# Designing a minibinder against a type I restriction modification specificity protein

The target is a type I restriction modification DNA specificity domain-containing protein from Pseudomonadaceae.

Target sequence: MPNPSFKLSDVADVRSGYTFRGALEHDPAGDIRVLQIKDLRQSSAIEPDTLTAVSWDARTSPPLLQSGDIAVIARGDNNKAALFTGQQPVVATSQFFIVSTKKQDVLPEYLCWLINLPQSQRSLERSGSAIQAISKASLMDMKIPLPPLATQQKLIALQALWDEEDELITRLQTNREQMLQGIYQHLIKD

Starting binder: MESMFDKFVKNLKGLPPEEVLEVLDVHLKILQIALEILDPDSEIGKEVKEAFDKAVKLYEEYKKKQ

All structures and binding effects described here are predictions from computer models, not measurements.

Round 1. E22D/K29A/I37N alters the binder's second helix, where E22 lies against target L168, K29 against L161, and I37 against K154 and L155 (throughout, residues numbered above 150 are the target's). The variant is predicted to bind far more weakly, and the starting design remains the parent. No reliable bound arrangement emerges, so there are no new contacts to read. Each change removes side-chain carbon next to a target leucine, which suggests a loss of hydrophobic contact.

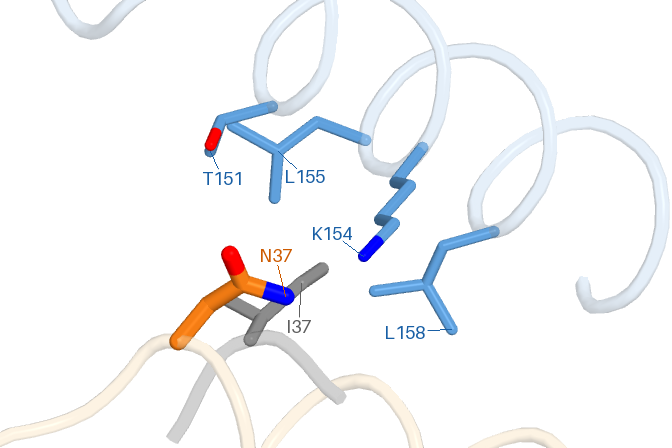
Binder change I37N near target T151, K154, L155 and L158, with the old side chain gray, the new one orange and target residues blue. In every panel, a dashed line is a polar contact in that particular model; the text follows the consensus of the predictions, so the two can differ.

Round 2. In K13W/V23L/I30L, K13 is a loop residue whose backbone hydrogen-bonds to target R176. On the second helix, V23 touches L168, and I30 sits among L158, L161, W162 and E165. Predicted affinity is about the same, and the parent stays. W13 keeps the hydrogen bond, which needs no particular side chain. L23 additionally reaches I169, while L30 gives up E165; binder F8 now meets E165, and binder I33 meets L161. These aliphatic swaps seem to redistribute the packing with little net effect.

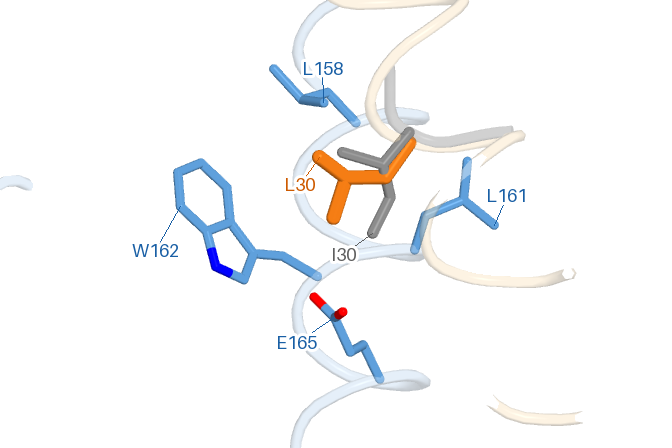
Binder change I30L with target L158, L161, W162 and E165.

Round 3. N11W/V23M/V26Y/I33K involves N11, on the first helix beside target I169, and three residues of the second: V23 at L168, V26 at E164 and E165, and I33 at K154, A157 and L158. This design underperforms badly in silico and is dropped. Its placement on the target is uncertain. The aromatic rings may be too bulky, and K33 would bring a positive charge toward target K154, but these effects cannot be separated.

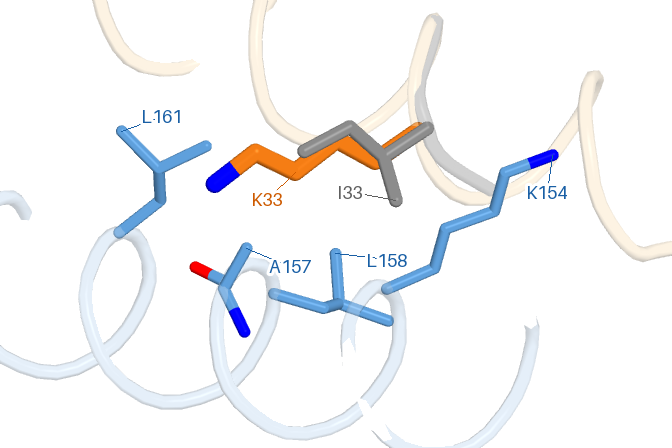
Binder change I33K, laid onto the parent's pose, with target K154, A157, L158 and L161.

Round 4. Next is N11R/P16S/I33V. N11 touches target I169, P16 is a loop residue with no steady target contact, and I33 covers K154, A157 and L158. The result is expected to be a stronger binder and becomes the parent. R11 retains I169 while adding salt bridges to E165 and D166 and a backbone hydrogen bond to Q173. S16 stays clear of the target, and V33 keeps K154 and L158 but loses A157. Arginine is the likeliest contributor, since its long stem can lie along a hydrophobic residue while its charge reaches the acids, though it is not tested alone.

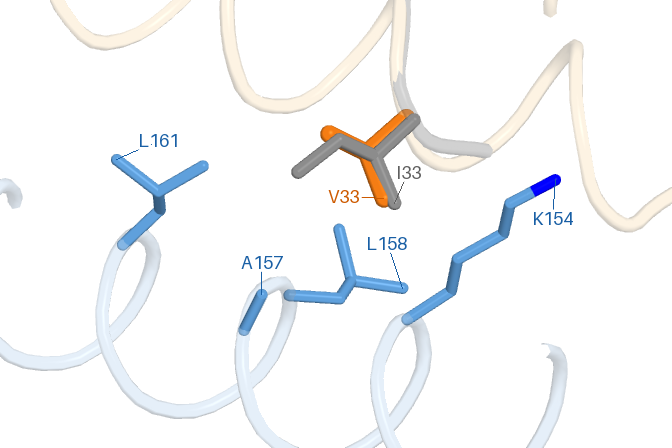
Binder change I33V with target K154, A157, L158 and L161.

Round 5. E22M/H27R/A34I falls on the second helix, where E22 rests against target L168, H27 hydrogen-bonds to E165, and A34 just grazes L158. Predicted affinity is lower, so the changes are discarded. M22 still touches L168, R27 makes a salt bridge with E165, and I34 reaches L158 and W162. On paper this looks like a richer interface, and the contacts do not explain the decline.

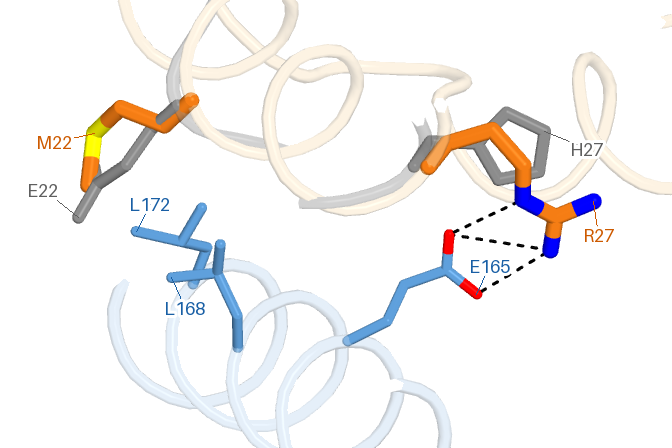
Binder changes H27R and E22M with target E165, L168 and L172.

Round 6. The changes are V23S/V33I/E36A/I37E. In the parent, V23 meets target L168 and I169, V33 meets K154 and L158, E36 forms a salt bridge with K154, and I37 touches K154 and L155. The set is predicted to impair binding severely and is rejected, with no dependable model of the complex. Isoleucine was already accommodated at 33 in the starting design. Suspicion therefore falls more on the polar replacements at 23 and 37, which face leucines, and on removing the acid at 36.

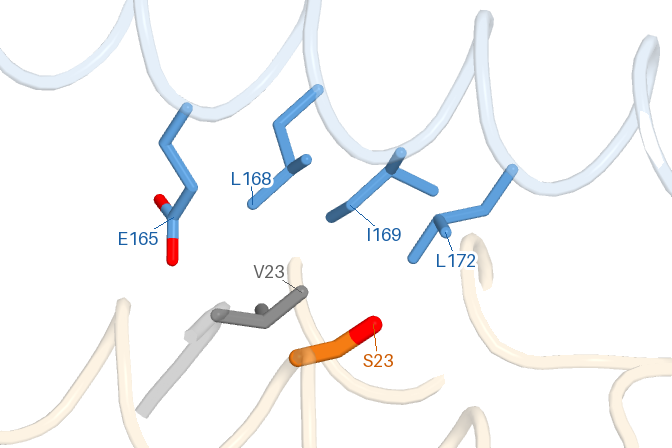
Binder change V23S with target E165, L168, I169 and L172.

Round 7. E19M/H27K/V33T replaces the residues that contact target L172, E165, and the K154 and L158 pair, respectively. This is expected to be a much weaker binder, and the parent is retained. M19 and T33 keep the same neighbors, and K27 trades the histidine's hydrogen bond and packing for a salt bridge to E165. A hydroxyl beside L158 may be costly, and as in round 5, a basic residue at 27 brings no evident benefit. The contacts alone do not account for so large a drop.

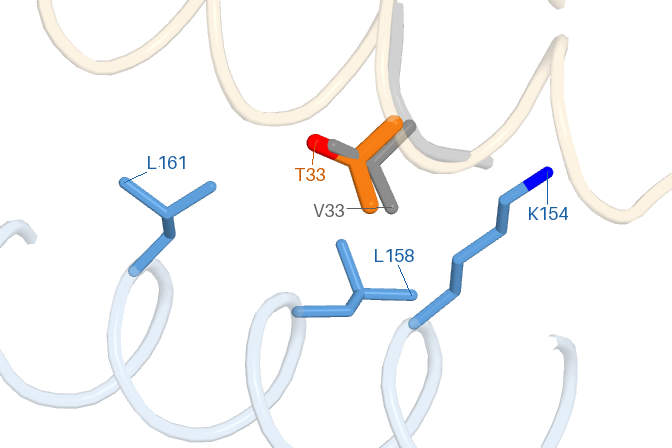
Binder change V33T with target K154, L158 and L161.

Round 8. In L15F/V26I/Y62K/Q66I, loop residue L15 touches target L172, and V26 lies against E164 and E165. Y62 on the third helix and Q66 at the C terminus have no steady target contact. The variant outperforms the parent in silico and takes its place. F15 spreads across I169, L172, Q173 and R176, I26 adds L161 and L168 to the valine's contacts, and binder L12 now reaches I169. K62 and I66 remain off the interface. Fuller hydrophobic coverage by 15 and 26 probably explains the gain, although their shares are unknown.

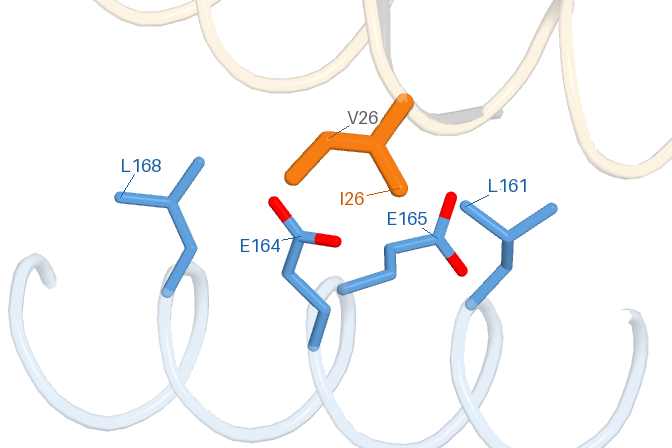
Binder change V26I with target L161, E164, E165 and L168.

Round 9. F15L/I30Y/E36Y/I37R takes in F15, which spans target I169, L172, Q173 and R176, and I30, which sits among L158, L161, W162 and E165. It also replaces E36 and I37 at K154, the latter touching L155 as well. Predicted affinity is far lower, and nothing is kept. The binder finds no convincing placement. Besides undoing the phenylalanine, the set may crowd position 30, and it removes the salt bridge to K154 while putting a positive charge nearby.

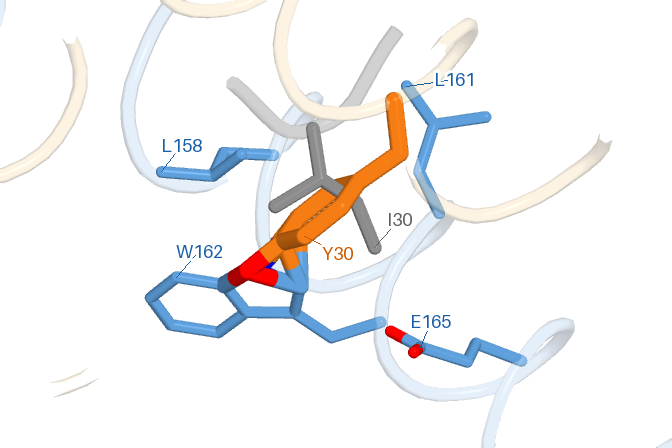
Binder change I30Y with target L158, L161, W162 and E165.

Round 10. With E19Y/H27F/E36D, the residues replaced are E19 against target L172, H27 hydrogen-bonded to E165, and E36 paired with K154. The design is predicted to bind much more weakly and is set aside. Without a trustworthy complex, the reasons are conjecture: phenylalanine cannot supply the histidine's hydrogen bond, and aspartate keeps the charge at 36 but has less reach and favors helices less than glutamate.

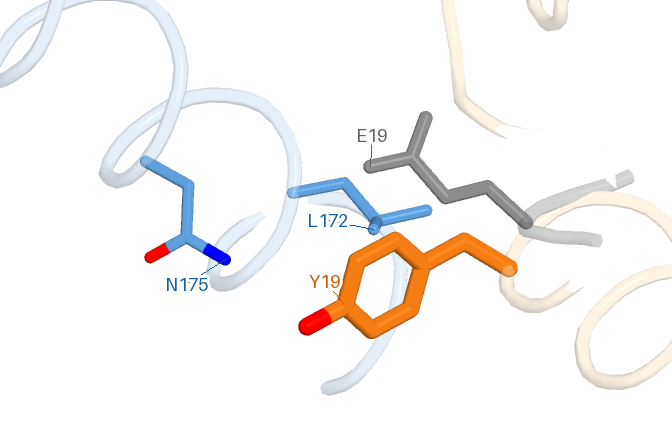
Binder change E19Y with target L172 and N175.

Round 11. R11I/E19M/E22W/K29W includes R11, which in this parent pairs with target D166, touches I169 and hydrogen-bonds to Q173 through the backbone. E19, E22 and K29 lie against L172, L168 and L161, respectively. The variant underperforms by a wide margin in silico, leaving the parent in place, and its binding mode is unresolved. Exchanging four charged residues for hydrophobic ones forfeits the D166 salt bridge, and the tryptophans may not fit where flexible side chains did.

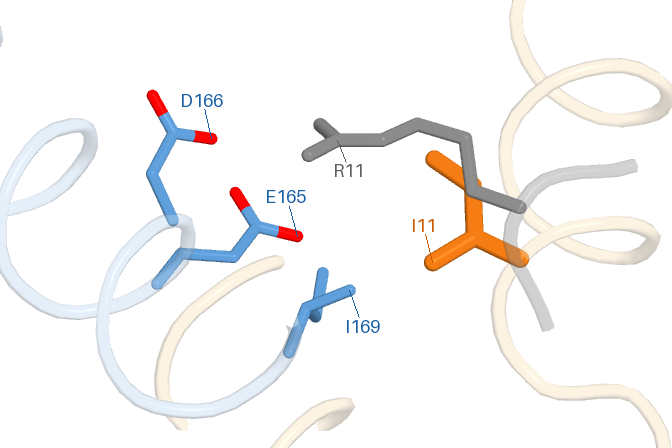
Binder change R11I with target E165, D166 and I169.

Round 12. R11Q/E19W/K29F/I30Y again alters R11, at target D166, I169 and Q173, along with E19 at L172, K29 at L161, and I30 in the patch around L158 and W162. A much weaker binder is expected, so the parent stands. No well-defined complex is obtained. Tyrosine at 30 is shared with round 9, which fits the idea of limited room there, but the other rings or the lost charge could also be responsible.

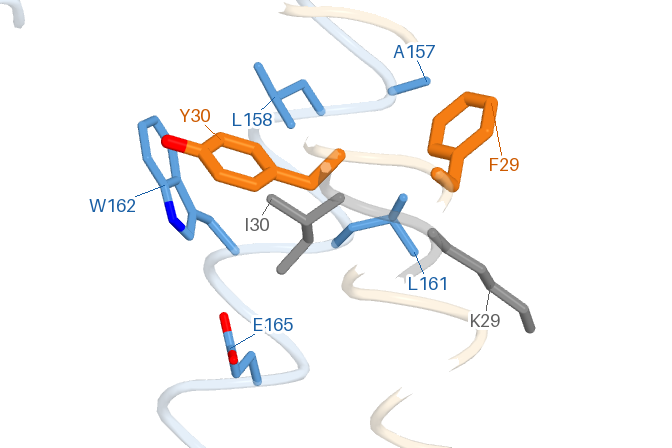
Binder changes I30Y and K29F with target A157, L158, L161, W162 and E165.

Round 13. V23K/I26L/H27N concerns the middle of the second helix. V23 touches target L168 and I169, I26 spans L161, E164, E165 and L168, and H27 hydrogen-bonds to E165. These changes are predicted to impair binding greatly and are not adopted. The model cannot settle on a bound position. Placing a lysine's charge against two aliphatic residues is a plausible cause, though the altered shapes at 26 and 27 may contribute.

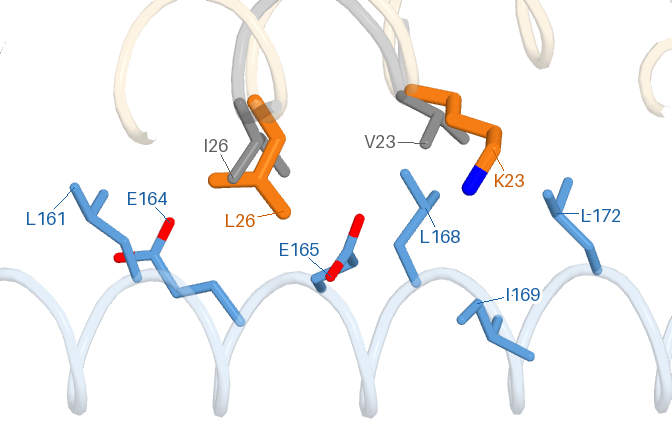
Binder changes I26L and V23K with target L161, E164, E165, L168, I169 and L172.

Round 14. In E22F/I26H/A34M, E22 starts against target L168, I26 covers L161, E164, E165 and L168, and A34 only brushes L158. The variant is predicted to bind more weakly, and the parent is unchanged. F22 keeps L168, H26 hydrogen-bonds to the backbone of L161 but loses L168, and M34 reaches L158 and W162. Binder F8 gains E165, while K29 loses its packing against L161 and E36 its packing against K154. As in round 5, enlarging 34 adds contact without an overall benefit, perhaps because it disturbs how the helix sits.

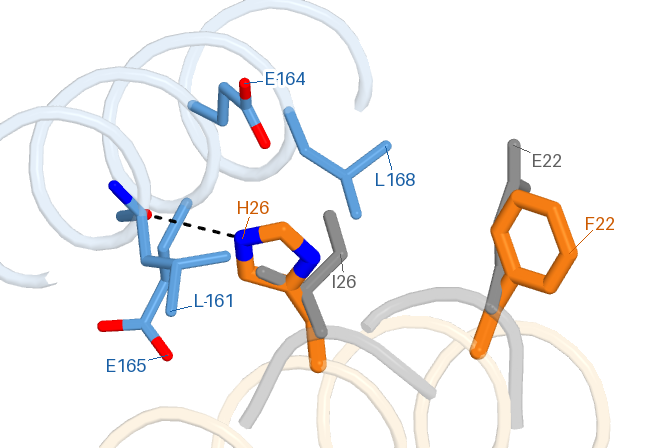
Binder changes I26H and E22F with target L161, E164, E165 and L168.

Round 15. R11K/L12I/I26V/K65E covers R11, at target D166, I169 and Q173, its neighbor L12, at I169, and I26, which extends from L161 to L168. K65, on the third helix, has no steady target contact. Predicted affinity is essentially unchanged, so the parent is kept. K11 retains I169 and Q173 but not the salt bridge, I12 hardly reaches I169, V26 loses L168, and binder F15 slips off I169. E65 stays away from the target. Apparently neither the D166 salt bridge nor the extra reach of I26 is essential.

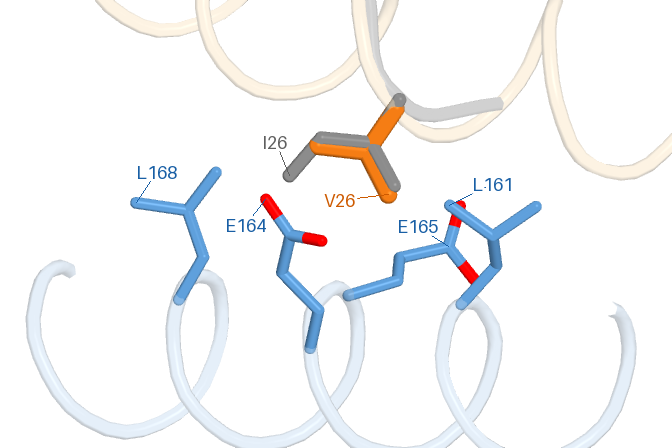
Binder change I26V with target L161, E164, E165 and L168.

Round 16. F8K/K29Y/I30H replaces F8, which skims target E165 from the first helix, K29 at L161, and I30 at L158, L161, W162 and E165. In silico it underperforms heavily and is dropped, with no credible bound structure. A polar ring probably suits the largely hydrophobic surroundings of 30 poorly. Losing F8 might also weaken the binder's own core.

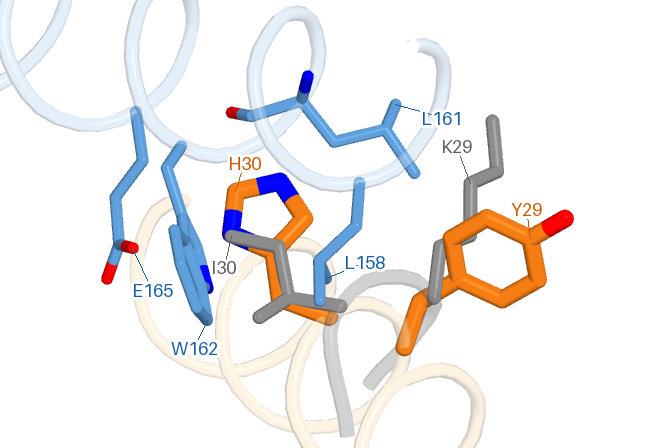
Binder changes I30H and K29Y with target L158, L161, W162 and E165.

Round 17. The set is R11N/V23L/K29M, where R11 engages target D166, I169 and Q173, V23 touches L168 and I169, and K29 lies along L161. Predicted affinity falls steeply, and the parent remains. L23 adds L172 and M29 keeps L161, but N11 has no steady target contact. Binder L12 loses I169, and F15 loses both I169 and Q173. Since leucine at 23 was tolerated in round 2 and lysine at 11 in round 15, a long residue at 11 may help seat this parent's first helix and loop. An effect of M29 cannot be excluded.

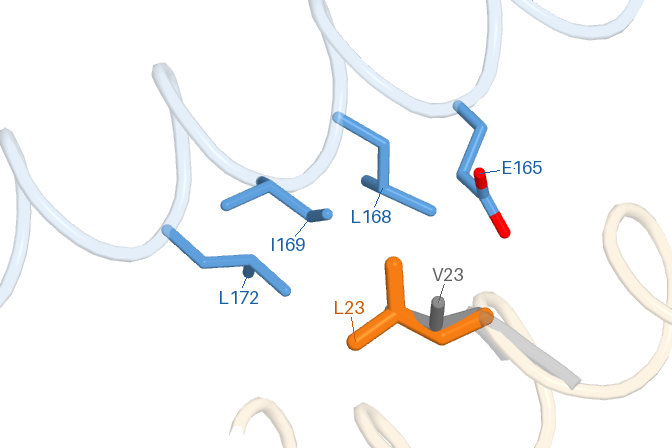
Binder change V23L with target E165, L168, I169 and L172.

Round 18. E22R/V23I/V33E/I37Y runs along the second helix: E22 touches target L168, V23 touches L168 and I169, V33 meets K154 and L158, and I37 meets K154 and L155. The design is expected to be a far weaker binder and is rejected. R22 keeps L168 but approaches the like charge of R171, and I23 adds L172. E33 makes only slight contact with L158, and Y37 shifts to T151 and L155. Binder L12 loses I169, and E36 no longer packs against K154. Charge repulsion and the loosened packing around K154 are both likely costs.

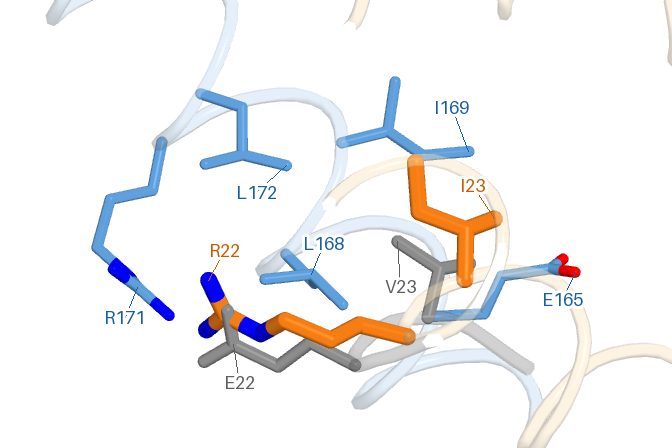
Binder changes V23I and E22R with target E165, L168, I169, R171 and L172.

The best design overall comes from round 8 and carries N11R/L15F/P16S/V26I/I33V/Y62K/Q66I. It is predicted to bind far more tightly than the starting design, with a confidently modelled interface.

Final binder: MESMFDKFVKRLKGFSPEEVLEVLDIHLKILQVALEILDPDSEIGKEVKEAFDKAVKLYEEKKKKI

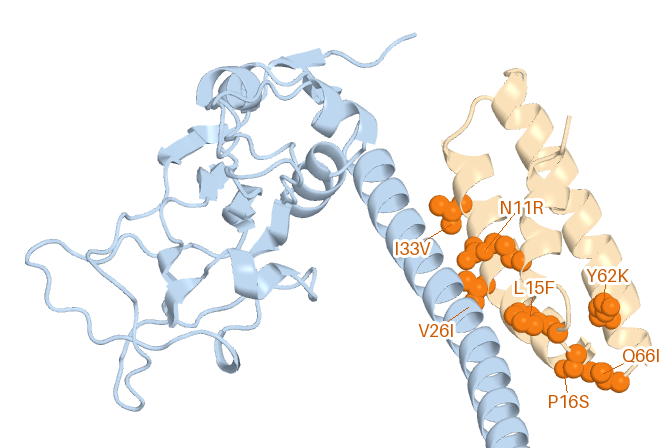
The whole final complex, with the target pale blue, the binder pale orange and the side chains that differ from the start shown as orange spheres.

The predictions favor a binder that covers the target's helical surface from K154 to R176 with modest aliphatic side chains: valine at 23 for L168 and I169, isoleucine or valine at 26, isoleucine or perhaps leucine at 30 for L158, L161 and W162, and valine or isoleucine at 33, with isoleucine at 37 for K154 and L155. At the other end they favor a long basic residue at 11 and phenylalanine at 15, gathered with L12 around I169, while the loop backbone, at G14 in the final design, hydrogen-bonds to R176.

Among the polar residues, the models favor keeping H27 for target E165, E36 for K154, and E19, E22 and K29 alongside L172, L168 and L161. They disfavor polar or charged residues at 23, 30, 33 and 37, aromatic replacements along the second helix, enlarging A34, and positive charge near target K154 or R171. Every round combines several changes, so these preferences are inferred from recurring patterns rather than established residue by residue.